The starting design is a nanobody that sits against 8-oxo-dGTP diphosphatase from Thermoplasmata, using all three CDR loops and a little of its framework.

Target sequence: MRRVTAAVAVKGGRVLLARRREGDEMGGYWEFPGGEVEEGECDAGCLRREIREELGVSCSVLEKLGEFEDPEAGITLVAYLVDLPEEGYKLASHREVRWVYLARIERYQMPPLDREIVKKLRTLTRP

Starting binder: QVQLVESGGGLVQAGGSLRLSCAASGYTSSVFQMGWFRQAPGKEREGVAAMDTYNGIPLYADSVKGRFTISRDKGKNTVYLQMDSLKPEDTATYYCAAVKANYGLGPEFHWGQGTQVTVSS

In silico complex, binder last:
Amino acid sequence: MRRVTAAVAVKGGRVLLARRREGDEMGGYWEFPGGEVEEGECDAGCLRREIREELGVSCSVLEKLGEFEDPEAGITLVAYLVDLPEEGYKLASHREVRWVYLARIERYQMPPLDREIVKKLRTLTRP
Amino acid sequence: QVQLVESGGGLVQAGGSLRLSCAASGYTSSVFQMGWFRQAPGKEREGVAAMDTYNGIPLYADSVKGRFTISRDKGKNTVYLQMDSLKPEDTATYYCAAVKANYGLGPEFHWGQGTQVTVSS
């Protein structure tokens, strides 16, 4: 199973999503930013590296939100809560980033495991 | 493996209608979008319509909005493209596509063999 990290930044009921360039012909899709954990790298190191590479900012890695598997893809998606700036991004591979309200996030086309992250996050933010 | 089989193409006069269908088999849980692309001779392949498999939310190219409708069968792995008010400019080979998630590694596209749509003046 390949290990892929996802950064979950939450501010004021909003989460940060990134839109990939490789989906534009189908209307694109949105994901939590992150990337594959390299050999010899820990999850937190991967997140800090990927967020700097993809968004051009630093992040603080907080608690793990969960691990989500797709055996057919051979992938474990590991999600962490993170703290990062609300602006000042320099995008590399993504077409766009957006702070979106969690309450309206179903409007955004997302891969299945990213939707599982949303479900998990909602269990933690309910009163 | 996802396998996609298109049908419903043909020859039709301008102003007419056609309905394309795409049956998916070997379907996996990682497929999250299905849709239609087209390619006319000498032109690049372009997206026509797409549908999210979670919510069924459709997306359309501007050139087909109001004329084409993407839909799916409830409980089946089949998507349809209803094409109304056809124009000669719609003449192309139409391909069904399925997009699999690859999480940080870029999406994986799977394509059907294509079906010809020809719209005569």
């Amino acid at each position: 199973m390949r290990r892929v990290t996802a950064a979950v930044a939450v501010k004021g009921g909003r989460v940060l999503l990134a839109r990939r360039r490789e989906g534009d012909e189908m209307g694109g899709y949105w994901e939590f930013p992150g990337g594959e954990v390299e050999e010899g790298e820990c999850d937190a190191g991967c997140l800090r590296r990927e967020i700097r590479e993809e968004l051009g900012v630093s992040c603080s890695v907080l608690e793990k939100l969960g691990e989500f598997e797709d055996p057919e893809a051979g992938i474990t998606l590991v999600a962490y809560l993170v703290d990062l700036p609300e602006e000042g991004y320099k995008l590399a591979s993504h077409r766009e980033v957006r702070w979106v309200y969690l309450a309206r996030i179903e409007r955004y086309q997302m891969p299945p495991l990213d939707r599982e992250i949303v479900k998990k996050l909602r269990t933690l933010t309910r009163p | 493996q996802v396998q996609l089989v298109e049908s419903g193409g043909g020859l039709v006069q301008a102003g007419g209608s056609l309905r394309l269908s795409c049956a998916a088999s070997g379907y996996t849980s990682s497929v999250f979008q299905m849709g239609w692309f087209r390619q006319a001779p000498g032109k690049e392949r372009e997206g026509v319509a797409a549908m999210d498999t979670y919510n069924g939310i459709p997306l359309y190219a501007d050139s087909v909005k109001g004329r084409f409708t993407i839909s799916r069968d409830k409980g089946k792995n089949t998507v349809y493209l209803q094409m109304d008010s056809l124009k000669p400019e719609d003449t192309a080979t139409y391909y069904c596509a399925a997009v699999k998630a690859n999480y940080g590694l870029g999406p994986e596209f799977h394509w059907g063999q294509g079906t010809q749509v020809t719209v005569s003046s």

Numbering runs sequentially along each chain, with no antibody scheme. Nothing here is measured: every structure and every effect on binding is predicted.

The binder's Q33, F37, A50, V99 and F109 gather around M26 in a target loop. In CDR1, binder F32 lies against target Y29, P111 and P112. In CDR2, binder D52 and Y54 meet target R115, and in CDR3, binder Y103 rests among target I75, L77, P111 and L113. Each variant makes one or two swaps in the incumbent, the best design so far, and is compared with it.

## Positions 52 and 103

Q: Is D to S at position 52, with Y to I at position 103, favourable or unfavourable for predicted binding?

A: Strongly unfavourable. The model finds no reliable placement for this variant. Serine lacks the charge behind binder D52's salt bridge to target R115, and isoleucine lacks the reach of the tyrosine. Either loss could be responsible.

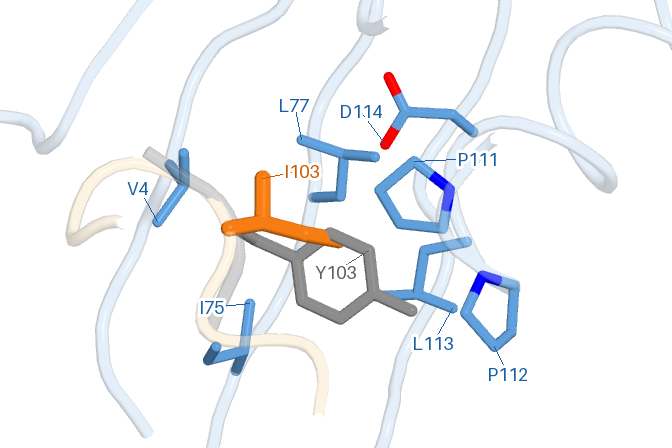
Y to I at position 103 near target I75, L77, P111 and L113, with the old side chain gray, the new one orange and target residues blue. Throughout, dashed lines are the polar contacts of just the one model drawn; the discussion ignores those that don't recur across predictions.

## Position 29

Q: Does S to Q at position 29 improve modelled binding?

A: No, it is about the same. The serine only grazes target D70, E72 and P112, and the longer glutamine grazes just the last two. The starting design remains the incumbent.

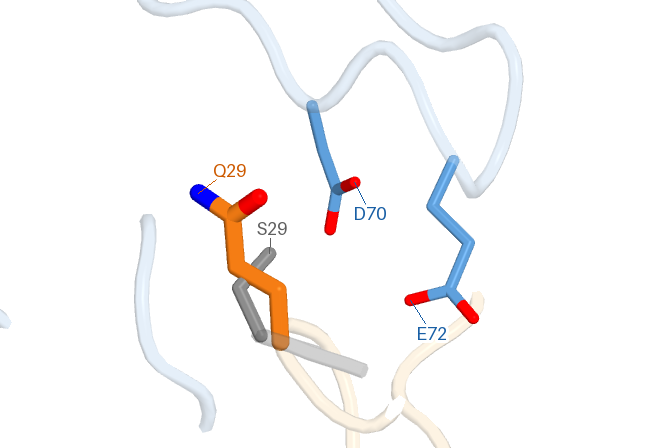
S to Q at position 29, beside target D70 and E72.

## Position 54

Q: Is the variant with Y to D at position 54 a weaker or stronger partner in the model?

A: Weaker, it appears. The tyrosine lies against target R115, whereas aspartate hardly reaches it, despite the complementary charge. Binder Y103 gains a hydrogen bond to target D70, which apparently does not make up for the lost ring contact.

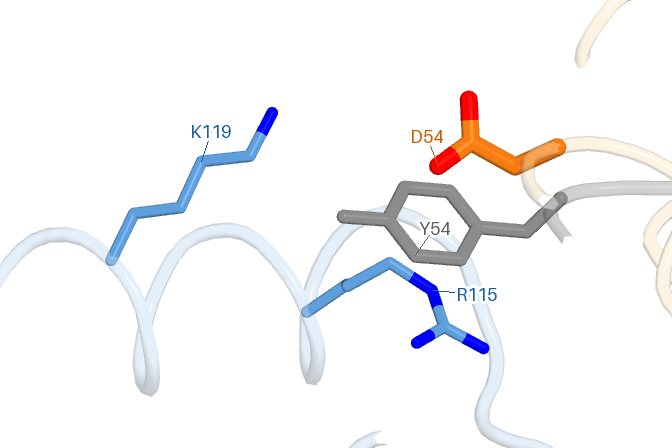
Y to D at position 54, with target R115 and K119.

## Positions 28 and 103

Q: Does T to R at position 28, with Y to A at position 103, damage predicted binding?

A: It does; binding suffers. Arginine still touches target E72 but loses threonine's hydrogen bond to it. Alanine keeps only target L77 and L113 among tyrosine's partners, while binder L105 picks up target V4 and I75. The cost cannot be divided between the swaps.

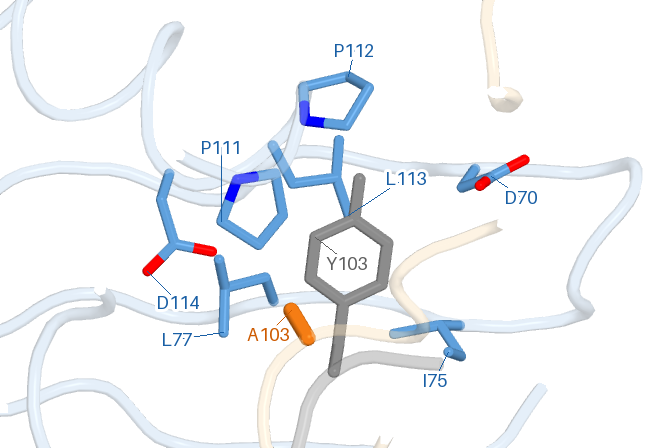
Y to A at position 103, with target I75, L77, P111 and L113.

## Position 103

Q: What does Y to E at position 103 do to computed binding?

A: It impairs it severely, and no dependable binding pose emerges. The tyrosine sits among greasy target side chains, where burying a negative charge is probably costly.

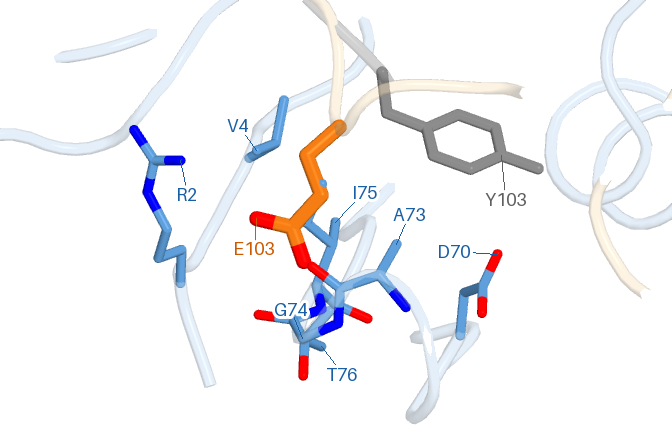
Y to E at position 103, laid onto the earlier design's pose, near target R2, V4, D70 and I75.

## Positions 30 and 100

Q: Is the target expected to be bound less tightly after S to Q at position 30 and K to R at position 100?

A: No, much more tightly. Where serine only skims the surface, glutamine hydrogen-bonds to target D70 and lies against both D70 and P112. At position 100, lysine brushes target E72 and arginine finds no lasting partner. Binder Y103 also gains a backbone hydrogen bond to target R2. The contacts point toward glutamine, but neither swap is tested alone. Both carry forward in the new incumbent.

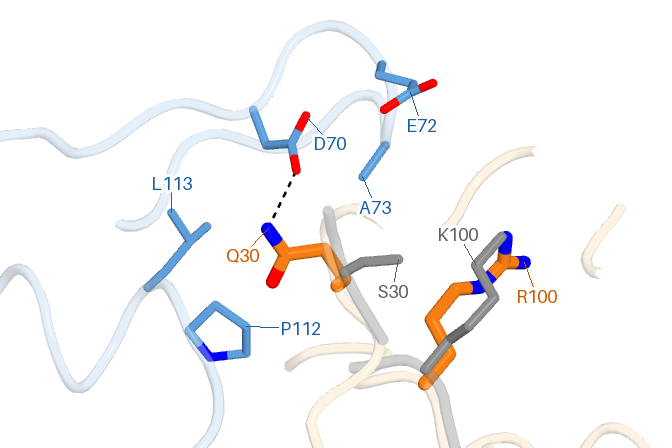
S to Q at position 30 and K to R at position 100, with target D70, E72 and P112.

## Positions 32 and 103

Q: Is F to A at position 32, with Y to M at position 103, favourable for modelled binding?

A: No, highly unfavourable. The variant cannot be placed with confidence. Two rings go at once: binder F32, which lies against target Y29 and Q109, and binder Y103, whose greasy partners in the incumbent include target V4.

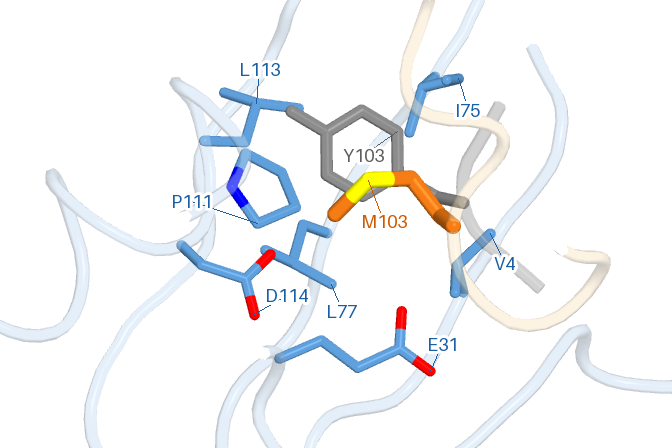
Y to M at position 103, with target V4, I75, L77, P111 and L113.

## Position 54

Q: Does Y to I at position 54 represent a predicted improvement?

A: No, a regression. Isoleucine keeps contact with target R115 and adds P112, but binder S29 and Q30 lose their hydrogen bonds to target D70. Since aspartate also does worse here, a flat ring may suit the arginine better than charge or greasiness alone.

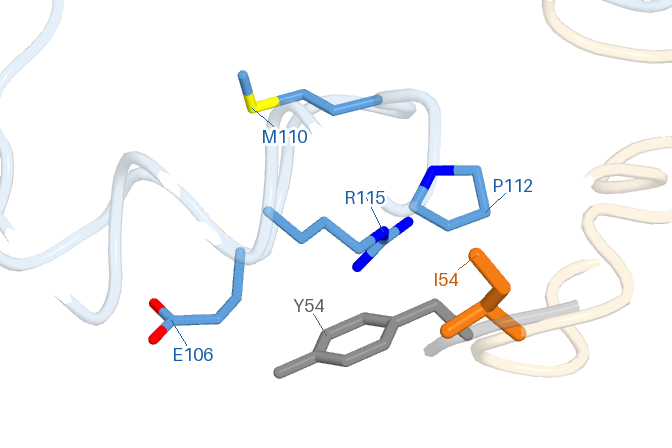
Y to I at position 54, with target E106, P112 and R115.

## Positions 32 and 51

Q: Do F to R at position 32 and M to I at position 51 make a weaker or stronger computed partner?

A: Much weaker, it appears, with no trustworthy pose. Arginine puts a charge where a ring meets target Y29. Binder M51 has no lasting target contact, but its swap could affect the shape of CDR2, so neither change is cleared.

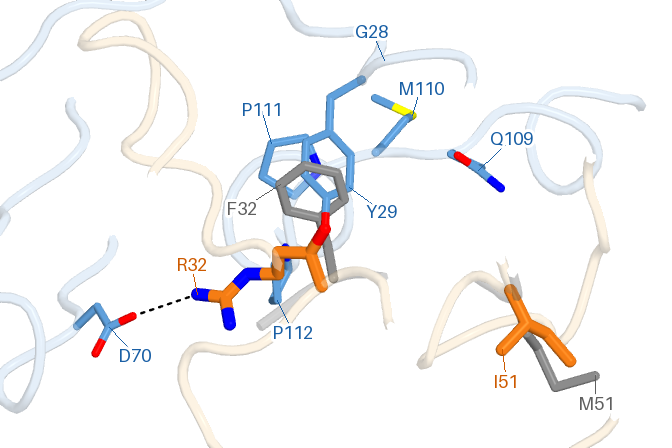
F to R at position 32 and M to I at position 51, with target Y29, Q109 and P111.

## Position 30

Q: Does Q to V at position 30 damage modelled binding?

A: It does, badly. Valine still touches target D70, but its side chain cannot hydrogen-bond and no longer reaches target P112. Binder S29 also loses a hydrogen bond to target E72. Both length and polarity seem useful here.

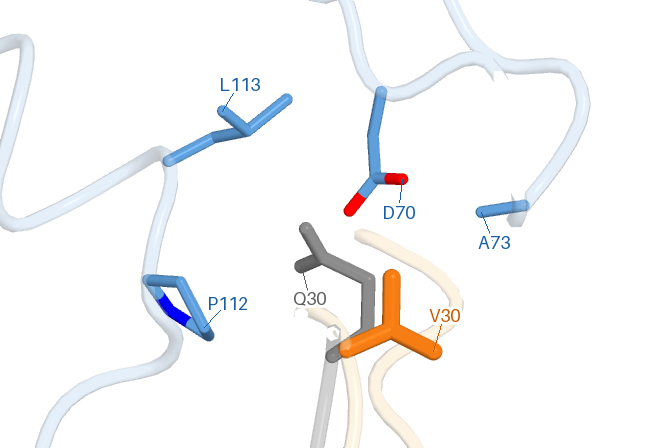
Q to V at position 30, with target D70, A73 and P112.

## Position 103

Q: What does Y to M at position 103, by itself, do to predicted binding?

A: It impairs it greatly. Methionine keeps target I75, L77 and P111, but loses V4, L113 and the hydrogen bonds to R2 and L113. A flexible, greasy chain seems a poor substitute for a broad ring tipped with a hydroxyl.

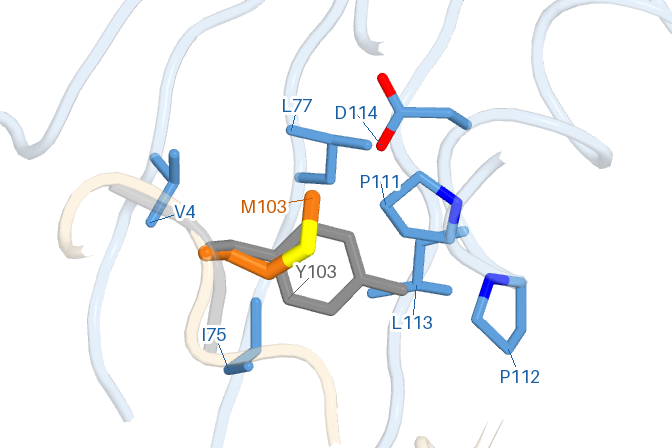
Y to M at position 103, among target V4, I75, L77, P111 and L113.

## Positions 103 and 107

Q: Is the target expected to be bound less tightly after Y to L at position 103 and P to R at position 107?

A: Yes, far less tightly. No convincing pose is found. Leucine has no hydroxyl to offer the backbone of target L113, and arginine replaces a proline that rests on target Y29 and may stiffen CDR3. Their separate effects are unknown.

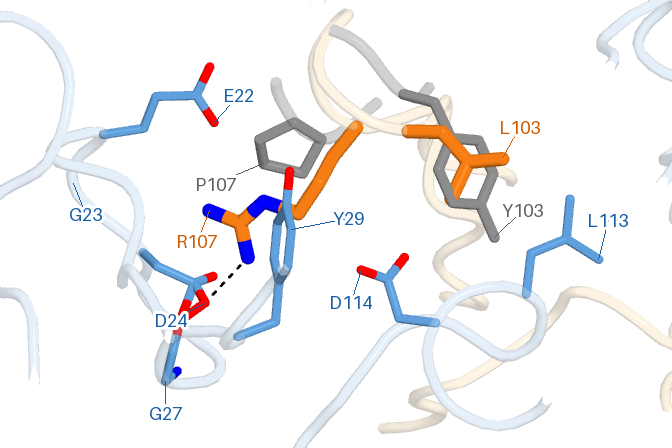
Y to L at position 103 and P to R at position 107, with target E22, Y29 and L113.

## Position 32

Q: Is F to I at position 32 favourable or unfavourable in the model?

A: Very unfavourable. Isoleucine still meets target Y29, touches P111 and makes a backbone hydrogen bond to Q109. However, binder D52 loses its salt bridge to target R115. The phenyl ring may help position the neighbouring loop, though the local contacts do not explain so large a drop.

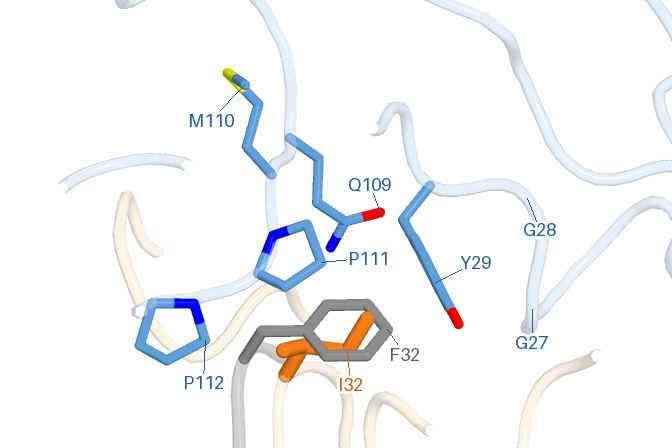
F to I at position 32, with target Y29, Q109 and P111.

## Position 30

Q: Does Q to F at position 30 improve computed binding?

A: No, it is a large regression. The ring touches target D70 and P112 and adds L113, but binder Q30's hydrogen bond to D70 goes, as does that of S29. Binder Y103 also loses hold of target R2 and V4. Bulk here probably disturbs the nearby tyrosine.

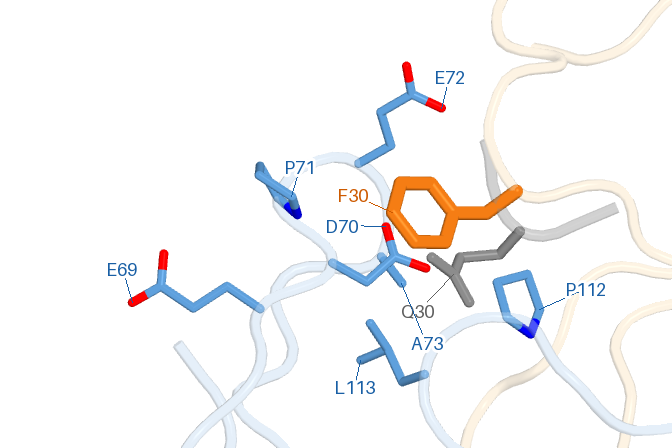
Q to F at position 30, with target D70, P112 and L113.

## Positions 30 and 52

Q: Do Q to R at position 30 and D to N at position 52 give a weaker or stronger predicted partner?

A: Far weaker, it appears. Arginine forms a salt bridge with target D70 but leaves P112. Neutral asparagine gives up the salt bridge to target R115 and only brushes Q109. The binder shifts, and its Q33 loses target Q109, but neither swap can be singled out.

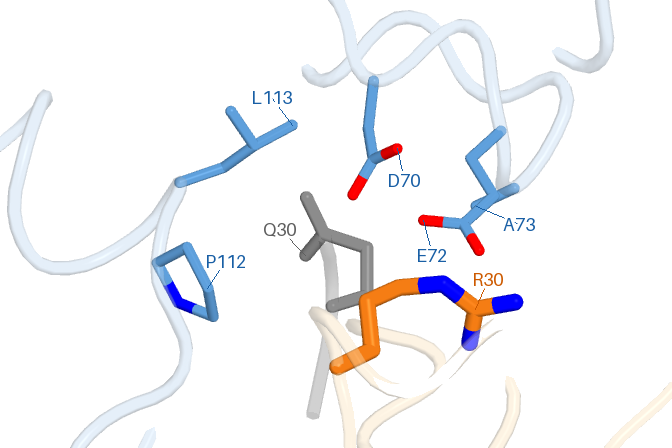
Q to R at position 30, with target D70, A73 and P112.

## Positions 55 and 101

Q: Does N to T at position 55, with A to P at position 101, damage modelled binding?

A: It doesn't; binding is roughly stable. Threonine drops asparagine's hydrogen bond to the backbone of target E106, while proline touches target P111 as alanine does. Binder S29 and Q30 lose their hydrogen bonds to target D70, so those bonds alone may not be decisive; new contacts from binder F32 and Q33 may compensate. The incumbent stays.

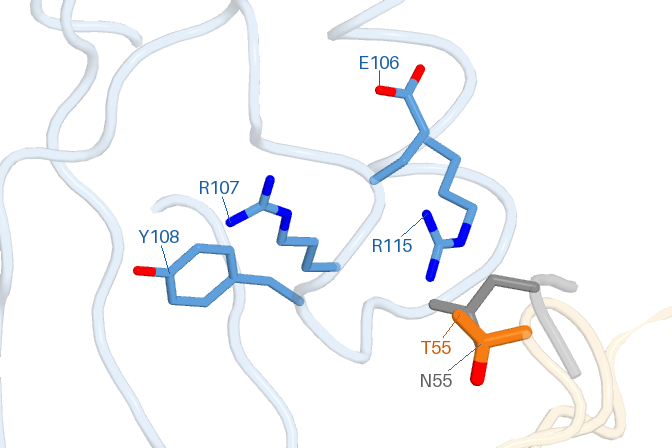
N to T at position 55, with target E106, R107 and R115.

## Positions 30 and 103

Q: What do Q to R at position 30 and Y to V at position 103 do to predicted binding?

A: They impair it sharply. Arginine again pairs with target D70 and misses P112. Valine reaches only target L77 and L113 and makes neither of tyrosine's hydrogen bonds. The new salt bridge does not rescue the combination.

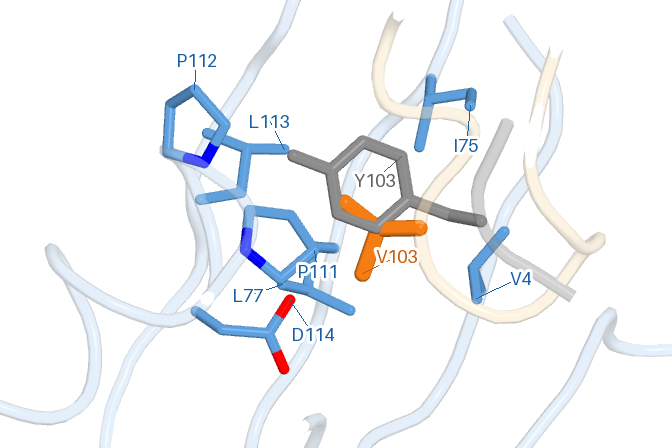
Y to V at position 103, with target V4, I75, L77 and L113.

## Position 99

Q: Is the target expected to be bound less tightly after V to N at position 99?

A: No, more tightly. Valine grazes target G27 and asparagine grazes target Y29, so direct contacts do not explain the gain. The effect may be indirect: binder F32 trades target Q109 for M110 and P111, and binder Q33 regains a hydrogen bond to the backbone of target G28. The swap carries forward.

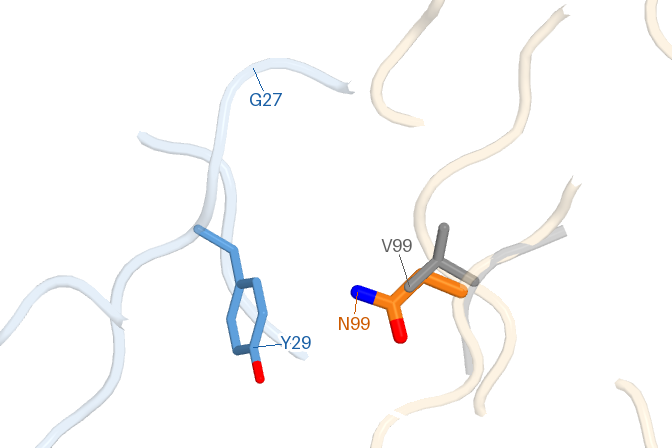
V to N at position 99, beside target G27 and Y29.

## What the target wants

The best design combines S to Q at position 30, V to N at position 99 and K to R at position 100. It has a confidently modelled interface and is predicted to bind far better than the start.

Final binder: QVQLVESGGGLVQAGGSLRLSCAASGYTSQVFQMGWFRQAPGKEREGVAAMDTYNGIPLYADSVKGRFTISRDKGKNTVYLQMDSLKPEDTATYYCAANRANYGLGPEFHWGQGTQVTVSS

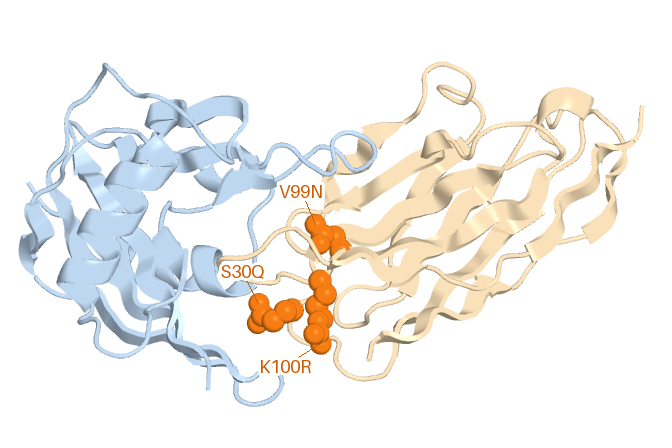
The final complex, target pale blue and binder pale orange, with side chains that differ from the start as orange spheres.

The predictions favour three aromatic residues on the binder: Y103 in the greasy patch of target V4, I75, L77, P111 and L113; F32 against target Y29, P111 and P112; and Y54 against target R115. Every variant replacing one of them does worse.

At binder position 30 they favour glutamine, which offers an amide to target D70 while reaching P112. They also favour asparagine at position 99, for unclear reasons. Binder D52 looks worth keeping for its salt bridge to target R115, though it is never changed alone, and the binder's cluster around target M26 persists in the final design. Binder positions 29, 55 and 101 appear to tolerate the swaps tried.

The predictions argue against a negative charge or a smaller greasy side chain at position 103, against valine or phenylalanine at position 30, and against giving up a well-seated ring for the prospect of a charge pair.